# Minibinder mutations against an AraC-like DNA-binding protein

The target was an AraC-like DNA-binding protein from Gammaproteobacteria.

Target sequence: MALSLPLPHDPRLQQIGDSLQVHLDDPRTLMDWSRCLGASEKTLSRLFQRETGLTFRAWRQRLRLLSALTLLEQGDSVTAVALGCGYDSPSAFISVFRQQFGTTPGNFFMY

Starting minibinder: MKEETKERIRKLIKRIIRLVRKIERLKEILENKSDELSEEEKERIRRRIFILEIILDFYIYLLRSQKRRGGGKHGHFAIS

In silico complex, binder last:
């Protein structure tokens, strides 16, 4: 399972991505973003899938998970990382992490 | 290109350089000191390198994203 993050080309999708890189925990749906950007949700959804191969929700989760990896590598606690990346709890983050990597964050970054 | 974008690019490059050096050091340990390591220790180092390379790819992605935003130049003359 690839863990790369495809970069969208459409300026509106890039604006969403740029905002999420700064505000990882932003809960806005693609419908919310469509209202902010003055575009139809259907158009943005089609462009997201065409340009990245992912739905917005899947793309956001991958961004959050990759960002979490950087923070864990820098030594941040699992709790701080989980909350900073928009997970409801450390347990929720650990579940997503285990599903993706087959082990817990603590075990993954041991030394 | 704005100053805050330049600062983000500088931070990313510094992180990339630090990470490349860490990866190189770990690879050198596997190549030069393998006889001194258990198989478990070697596997831990390989896993660490794998993780760091994922993070490195992500930093490179972020860097390309920042340069694209700040990379506009002259030559936008439309011929119609």
């Amino acid at each position: 399972m690839a863990l790369s993050l495809p970069l969208p080309h459409d300026p509106r999708l890039q604006q969403i991505g740029d905002s999420l890189q700064v505000h990882l925990d932003d809960p806005r749906t693609l419908m919310d973003w469509s209202r902010c950007l003055g575009a139809s949700e259907k158009t943005l959804s089609r462009l997201f899938q065409r340009e990245t191969g992912l739905t917005f929700r899947a793309w956001r989760q991958r961004l959050r998970l990759l960002s979490a990896l950087t923070l864990l590598e820098q030594g941040d606690s699992v709790t701080a990382v989980a909350l900073g990346c928009g997970y409801d709890s450390p347990s929720a983050f650990i579940s997503v992490f285990r599903q993706q990597f087959g082990t817990t964050p603590g075990n993954f970054f041991m030394y | 290109m704005k100053e805050e974008t330049k600062e983000r690019i500088r931070k990313l490059i510094k992180r990339i350089i630090r990470l490349v050096r860490k990866i190189e050091r770990l690879k050198e340990i596997l190549e030069n000191k393998s006889d001194e390591l258990s198989e478990e220790e070697k596997e831990r180092i390989r896993r660490r390198i794998f993780i760091l390379e994922i993070i490195l790819d992500f930093y490179i992605y972020l860097l390309r994203s920042q340069k694209r935003r700040g990379g506009g130049k002259h030559g936008h003359f439309a011929i119609s």

All structures and outcomes described here came from computed models of the interface, not from measurements.

## Arg48Gly

Binder Arg48, in helix 2, only grazed target Phe109. With glycine there, the candidate was predicted to bind more tightly and became the best design so far. Gly48 lightly touched target Tyr111. Removing a long, charged side chain may have made room for the target's aromatic tail.

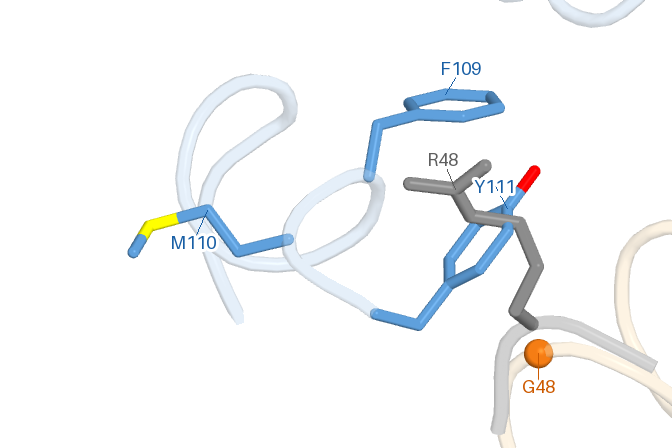
Arg48Gly near target Phe109, Met110 and Tyr111, with the old side chain gray, the new one orange and target residues blue. The close-ups each come from a single predicted structure, whose polar contacts are dashed; the description keeps to bonds found in a majority of the models.

## Tyr59Phe

In binder helix 2, Tyr59 lay against target Thr70 and hydrogen-bonded to Gln74. The phenylalanine candidate was far less likely to bind, by the model, and was dropped. It had no reliable placement on the target. Only a hydroxyl had been removed, suggesting that this polar patch suited a polar tip.

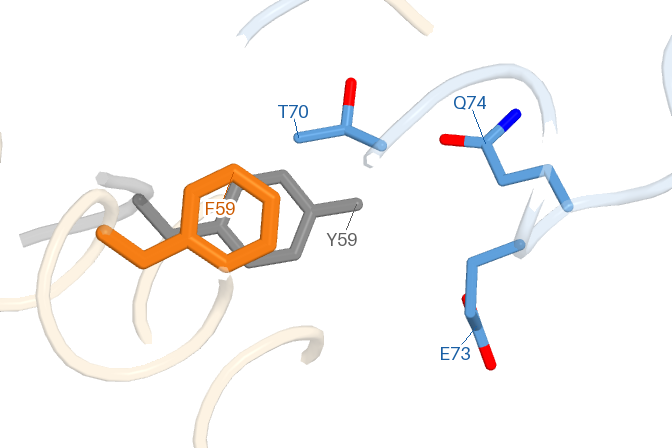
Tyr59Phe beside target Thr70, Glu73 and Gln74.

## Arg44Thr and Arg68Lys

Both arginines sat in binder helix 2: Arg44 hydrogen-bonded to the backbone of target Met110, and Arg68 formed a salt bridge with target Asp18. Predicted binding weakened sharply, so neither mutation was kept. The binder shifted, with Thr44 resting on target Tyr111 and Lys68 finding no lasting partner. Either mutation could have caused the slip.

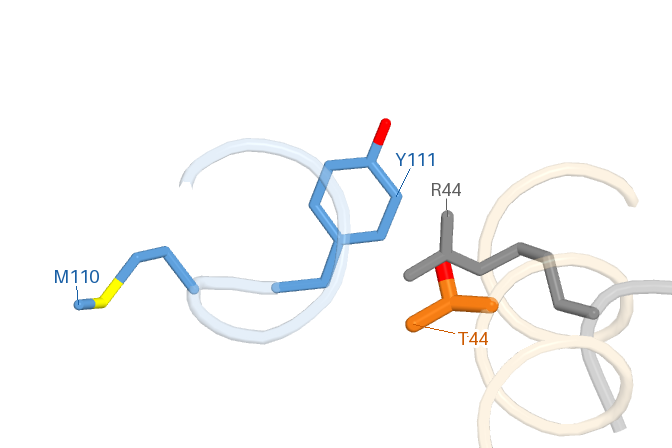
Arg44Thr near target Met110 and Tyr111.

## Arg15Phe, Arg18Lys, Arg44Tyr and Arg68Tyr

In binder helix 1, Arg15 brushed target Gln74 and Arg18 paired with target Glu73. Arg44 and Arg68 reached the target's Met110 backbone and Asp18, respectively. The model made this candidate much less likely to bind, and it was discarded. No dependable complex emerged, perhaps because several polar links were disturbed at once.

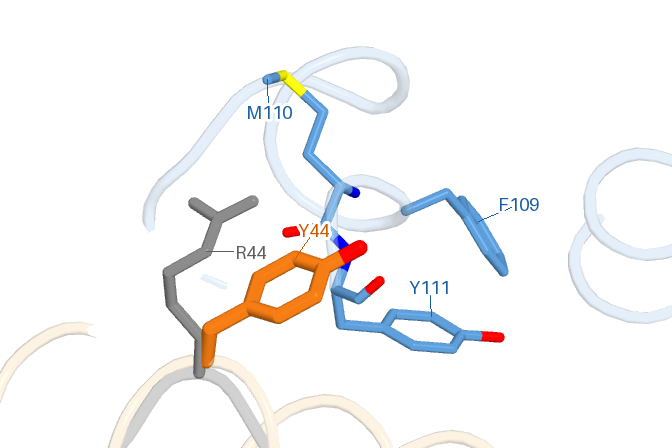
Arg44Tyr, overlaid on the earlier design's pose, near target Phe109, Met110 and Tyr111.

## Leu19Asn, Gly48Ser, Ile54Phe and Arg69Ile

Binder Leu19, in helix 1, and Gly48 lightly touched target Glu73 and Tyr111, respectively. In helix 2, Ile54 packed against target Leu3, and Arg69 made a salt bridge with target Asp18. The candidate was predicted to bind far more weakly and was set aside. Its position was uncertain. Losing the charge pair or crowding Leu3 could explain this, but neither was tested alone.

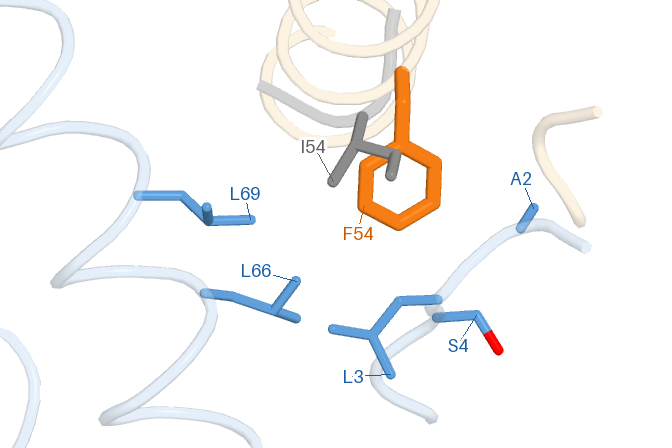
Ile54Phe among target Leu3, Leu66 and Leu69.

## Arg15Glu, Ser34Ala, Ile51Leu and His76Arg

Binder Ile51, in helix 2, nestled against target Phe108 and Phe109. Arg15 and His76 (helix 3) skimmed target Gln74 and Leu7, respectively, while Ser34 (helix 1) had no stable contact. Predicted binding hardly changed, and the best design so far stood. Leu51 added target Phe101, Glu15 still skimmed Gln74, and Ala34 and Arg76 held no partner. Apparently the peripheral sites were tolerant and leucine preserved the hydrophobic fit.

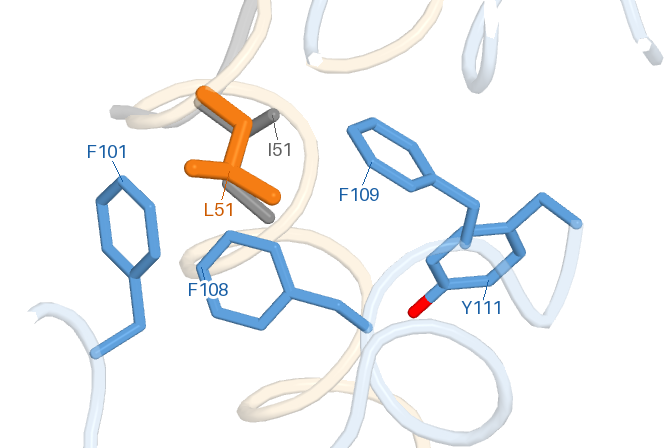
Ile51Leu with target Phe101, Phe108, Phe109 and Tyr111.

## Ile51Leu

Binder Ile51, the neighbor of target Phe108 and Phe109, was mutated by itself. This candidate was about as likely to bind as before, by the model, and was not adopted. Leu51 kept both partners and reached target Leu69 and Phe101. The wider contact brought no evident gain, suggesting that either isomer filled the site adequately.

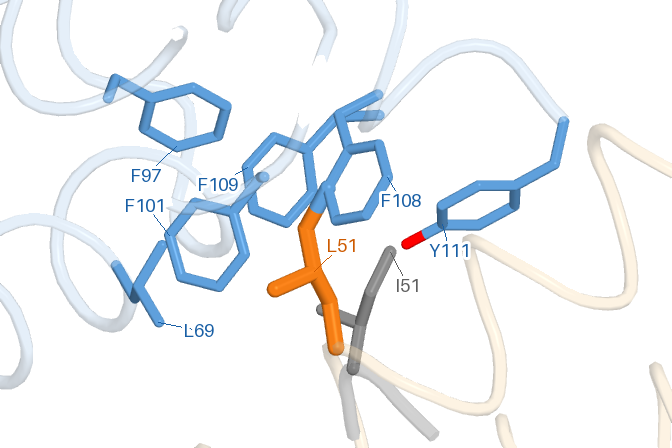
Ile51Leu among target Leu69, Phe101, Phe108 and Phe109.

## Arg18Lys, Phe58Met, Tyr59Ile and Phe77Leu

Binder Phe58, in helix 2, covered target Leu63, Leu66, Ser67 and Thr70. Binder Tyr59 met target Thr70 and Gln74, Arg18 paired with target Glu73, and Phe77 (helix 3) grazed target Leu5 and Leu7. Weaker binding was predicted, and the candidate was dropped.

Met58 retained only Leu66 and Thr70, Ile59 only Thr70, and Lys18 and Leu77 lost their partners. Binder Arg15 picked up Glu73 and Thr70, but apparently could not offset the thinner packing and missing hydrogen bond.

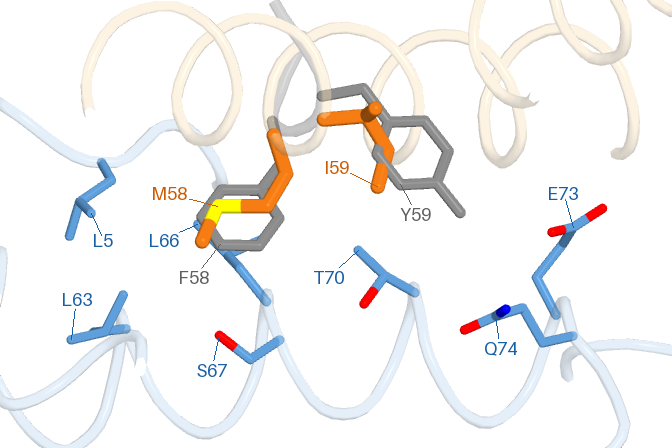
Phe58Met and Tyr59Ile facing target Leu63, Leu66, Thr70 and Gln74.

## Arg44Asp and Ser65Val

Binder Arg44 hydrogen-bonded to the target's Met110 backbone, and Ser65, further along helix 2, had glancing contact with target Asp18 and Gln21. The pair was predicted to tighten binding and joined Arg48Gly in the best design so far.

Val65 settled against target Leu7, Asp44 grazed target Tyr111, and binder Ile54 gained target Phe101. The new hydrophobic packing may have helped, though the mutations were not separated. The hydrogen bond from Arg44 was evidently dispensable.

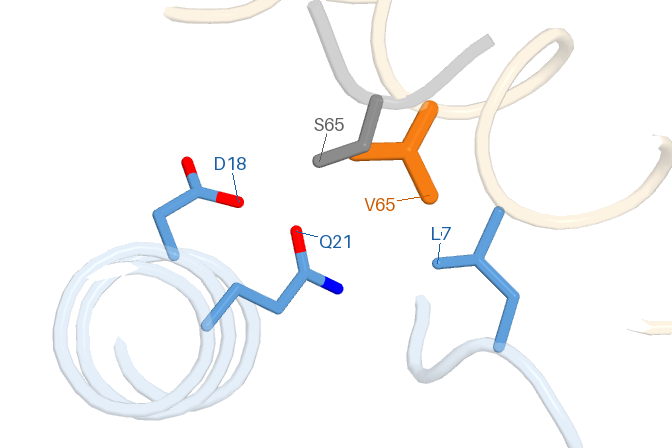
Ser65Val near target Leu7, Asp18 and Gln21.

## Phe58Ala and Arg68Lys

Binder Phe58 now rested on target Leu63, Leu66 and Thr70, while Arg68 only brushed target Gln14. By the model, binding became far less likely, and both mutations were rejected.

Ala58 reached only Leu66, and Lys68 skimmed target Pro8 and Gln14. The binder moved: its Leu19 and Lys22 released target Glu73 while its Arg15 took up that partner. Removing the ring probably left a gap, although Arg68Lys had accompanied the earlier shift too.

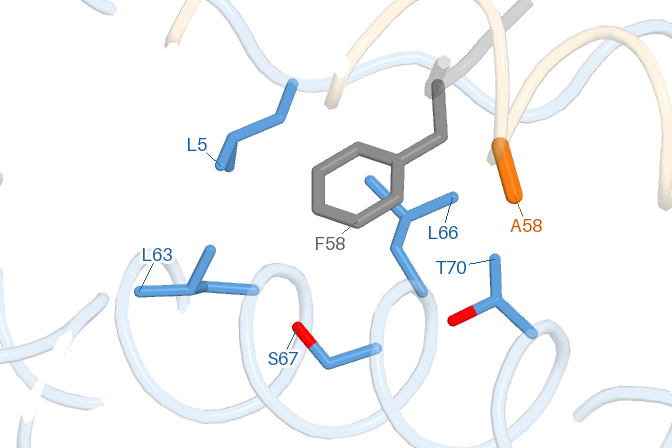
Phe58Ala opposite target Leu63, Leu66 and Thr70.

## Phe58Trp

Tryptophan replaced binder Phe58 over target Leu63, Leu66 and Thr70. The candidate was predicted to bind more weakly, so phenylalanine stayed. Trp58 gained target Leu5 but gave up Thr70. Binder Tyr61 lost Leu5, and Arg69 stopped packing against target Asp18. The larger ring seemed to displace useful neighboring contacts.

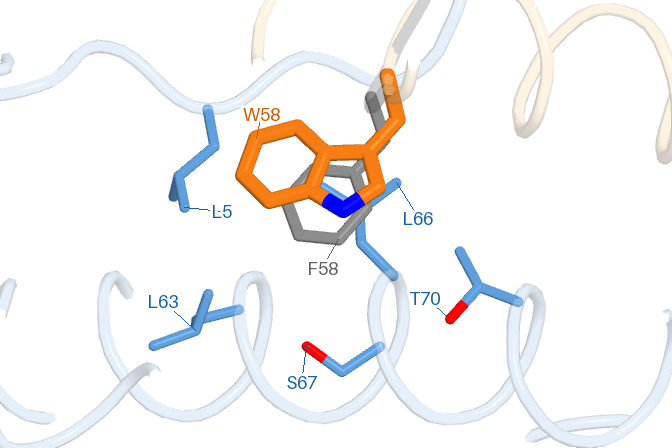
Phe58Trp with target Leu5, Leu63, Leu66 and Thr70.

## Ile17Val

Binder Ile17, in helix 1, had no persistent contact with the target. Valine left predicted binding essentially unchanged and was not carried forward. It also stayed clear of the target, which probably explained why this small trim mattered so little.

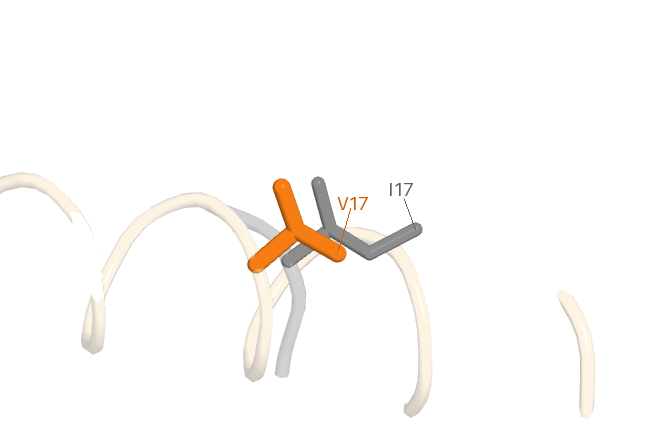
Ile17Val, with no target residue near enough to draw.

## Ile51Lys and Ile55Ala

Binder Ile51 sat among target Leu69, Phe97, Phe101 and Phe108. A helical turn away, Ile55 lay against target Leu69, Thr70 and Glu73. This candidate was much less likely to bind, by the model, and was abandoned. It could not be placed with confidence. Putting a charge in an oily pocket while shrinking the adjacent side chain probably undermined the core of the interface.

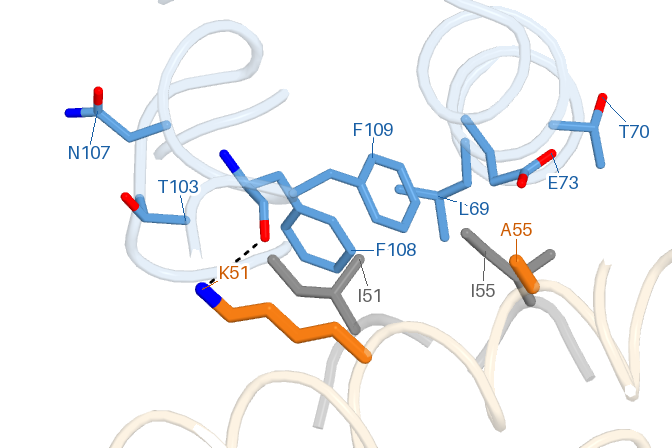
Ile51Lys and Ile55Ala near target Leu69, Thr70, Glu73 and Phe108.

## Phe58Lys

Lysine took the place of binder Phe58 against target Leu63, Leu66 and Thr70. Far weaker binding was predicted, and the best design so far was retained. The model found no convincing arrangement, plausibly because a flexible, charged chain made a poor cover for the leucines.

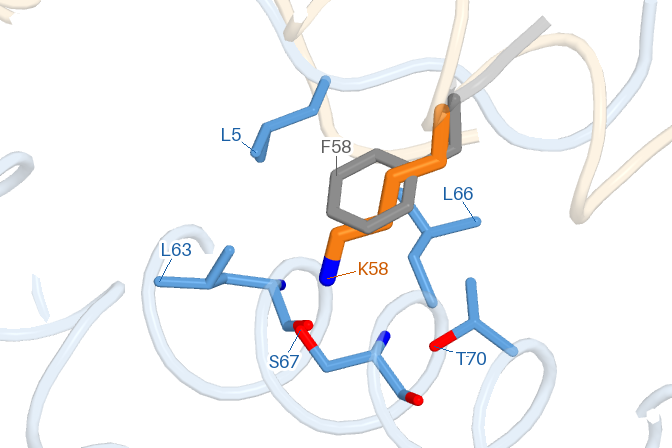
Phe58Lys, superimposed on the earlier design's pose, by target Leu63, Leu66 and Thr70.

## Arg15Ile, Arg18Lys, Tyr61Arg and Val65Ile

In binder helix 2, Tyr61 lay across target Leu5 and Leu7, and Val65 also met Leu7. Binder Arg15 grazed target Gln74, and Arg18 paired with target Glu73. The modelled likelihood of binding fell steeply, and nothing was kept. No trustworthy pose remained. Trading an aromatic ring for a charge beside the leucines was one possible cause, and disturbing the salt bridge was another.

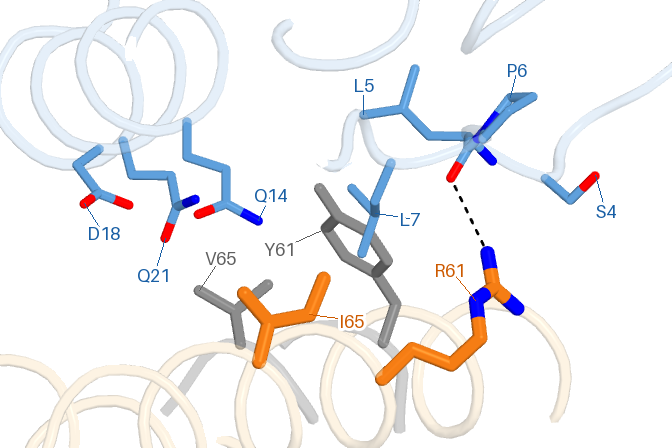
Tyr61Arg and Val65Ile near target Leu5, Leu7 and Asp18.

## Phe50Tyr, Ile55Tyr, Asp57Ser and His74Phe

In binder helix 2, Phe50 touched target Phe101, Ile55 fitted against target Leu69, Thr70 and Glu73, and Asp57 had no regular partner. His74, in binder helix 3, brushed target Gln14. The candidate was predicted to bind much more weakly and went no further. Its placement was unresolved. Tyrosine may have been too bulky for position 55, though the other mutations could have contributed.

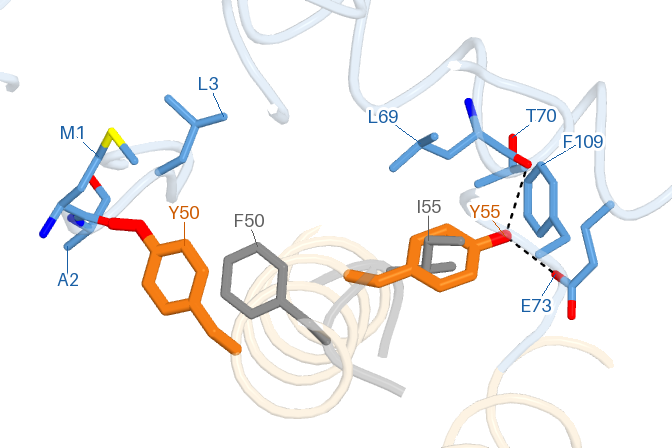
Ile55Tyr and Phe50Tyr with target Leu3, Leu69, Thr70 and Glu73.

## Met1Pro, Leu37Phe, Glu53Lys and Gln66Glu

Binder Met1 and Leu37 lay in loops, and Glu53 and Gln66 in helix 2, all without stable target contacts. The candidate was more likely to bind, by the model, and became the best design so far. The replacements had no stable partners either, so the contacts did not explain the gain.

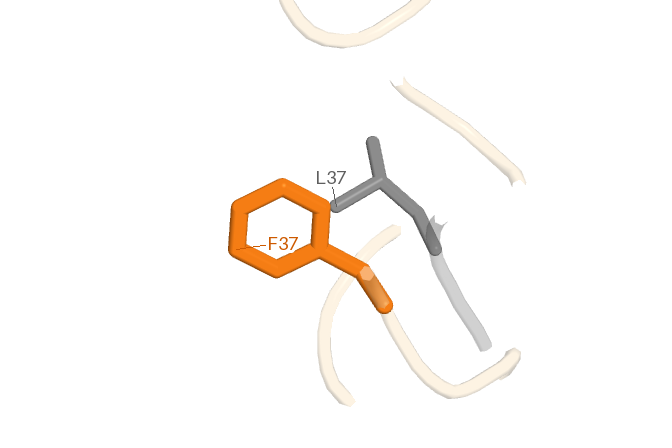
Leu37Phe, with no target residue within drawing range.

## Leu26Asn, Arg47Met, Ile51Leu and Gly72Glu

Binder Leu26, in helix 1, grazed target Tyr111, and Arg47, in helix 2, leaned on target Gly102 and Thr103. Binder Ile51 sat among target Leu69, Phe97, Phe101 and Phe108, while Gly72, in a loop, had no partner. Tighter binding was predicted, and all four mutations were kept.

Asn26 packed against Tyr111, Met47 met Phe108, and Leu51 exchanged Phe97 for target Phe109. Glu72 remained free, and binder Ile54 lost Phe101. Binder Lys22 and Arg25 gained hydrogen bonds to the backbones of Phe109 and Tyr111, respectively. A closer hold on the target's tail probably helped, but no single mutation could be credited, and Ile51Leu alone had been neutral earlier.

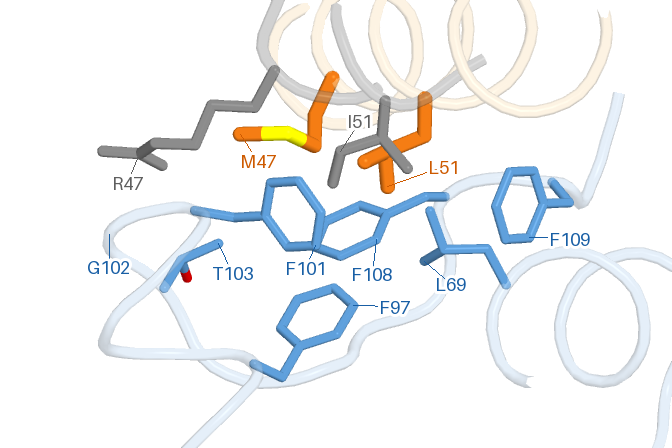
Ile51Leu and Arg47Met near target Leu69, Phe101, Phe108 and Phe109.

## The resulting design

The best design overall carried Met1Pro, Leu26Asn, Leu37Phe, Arg44Asp, Arg47Met, Arg48Gly, Ile51Leu, Glu53Lys, Ser65Val, Gln66Glu and Gly72Glu. It was predicted to bind far more tightly than the starting minibinder, with a confidently modelled interface.

Final sequence: PKEETKERIRKLIKRIIRLVRKIERNKEILENKSDEFSEEEKEDIRMGIFLLKIILDFYIYLLRVEKRRGGEKHGHFAIS

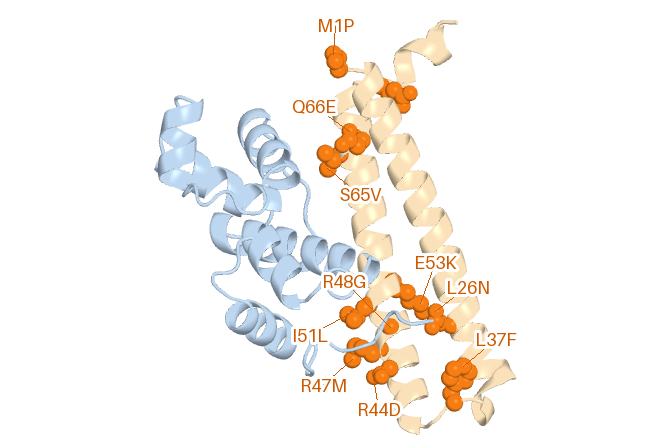
The final complex, with the target pale blue, the binder pale orange and side chains that differ from the start as orange spheres.

## What the predictions favored

The predictions favored a hydrophobic face on binder helix 2. Position 58 suited phenylalanine over target Leu63, Leu66 and Thr70. Position 51 accepted isoleucine or leucine against the target's phenylalanine cluster, with Ile55 alongside. Binder Tyr61 and Val65 provided nonpolar partners for target Leu5 and Leu7. Tyrosine was preferred at 59, although its hydrogen bond to target Gln74 did not persist in the final model.

Around this core, the favored design paired binder Arg18 and Lys22 with target Glu73, and binder Arg69 with target Asp18. Near the target's aromatic tail, glycine at 48 was preferred to arginine, while binder Lys22 and Arg25 supplied hydrogen bonds to the target backbone.

The clearest things to avoid were lysine or tryptophan at binder position 58 and phenylalanine at 59. Combined mutations also argued, less directly, against shrinking 58, placing charges at 51 or 61, resizing 55, or removing the arginines that paired with target acids.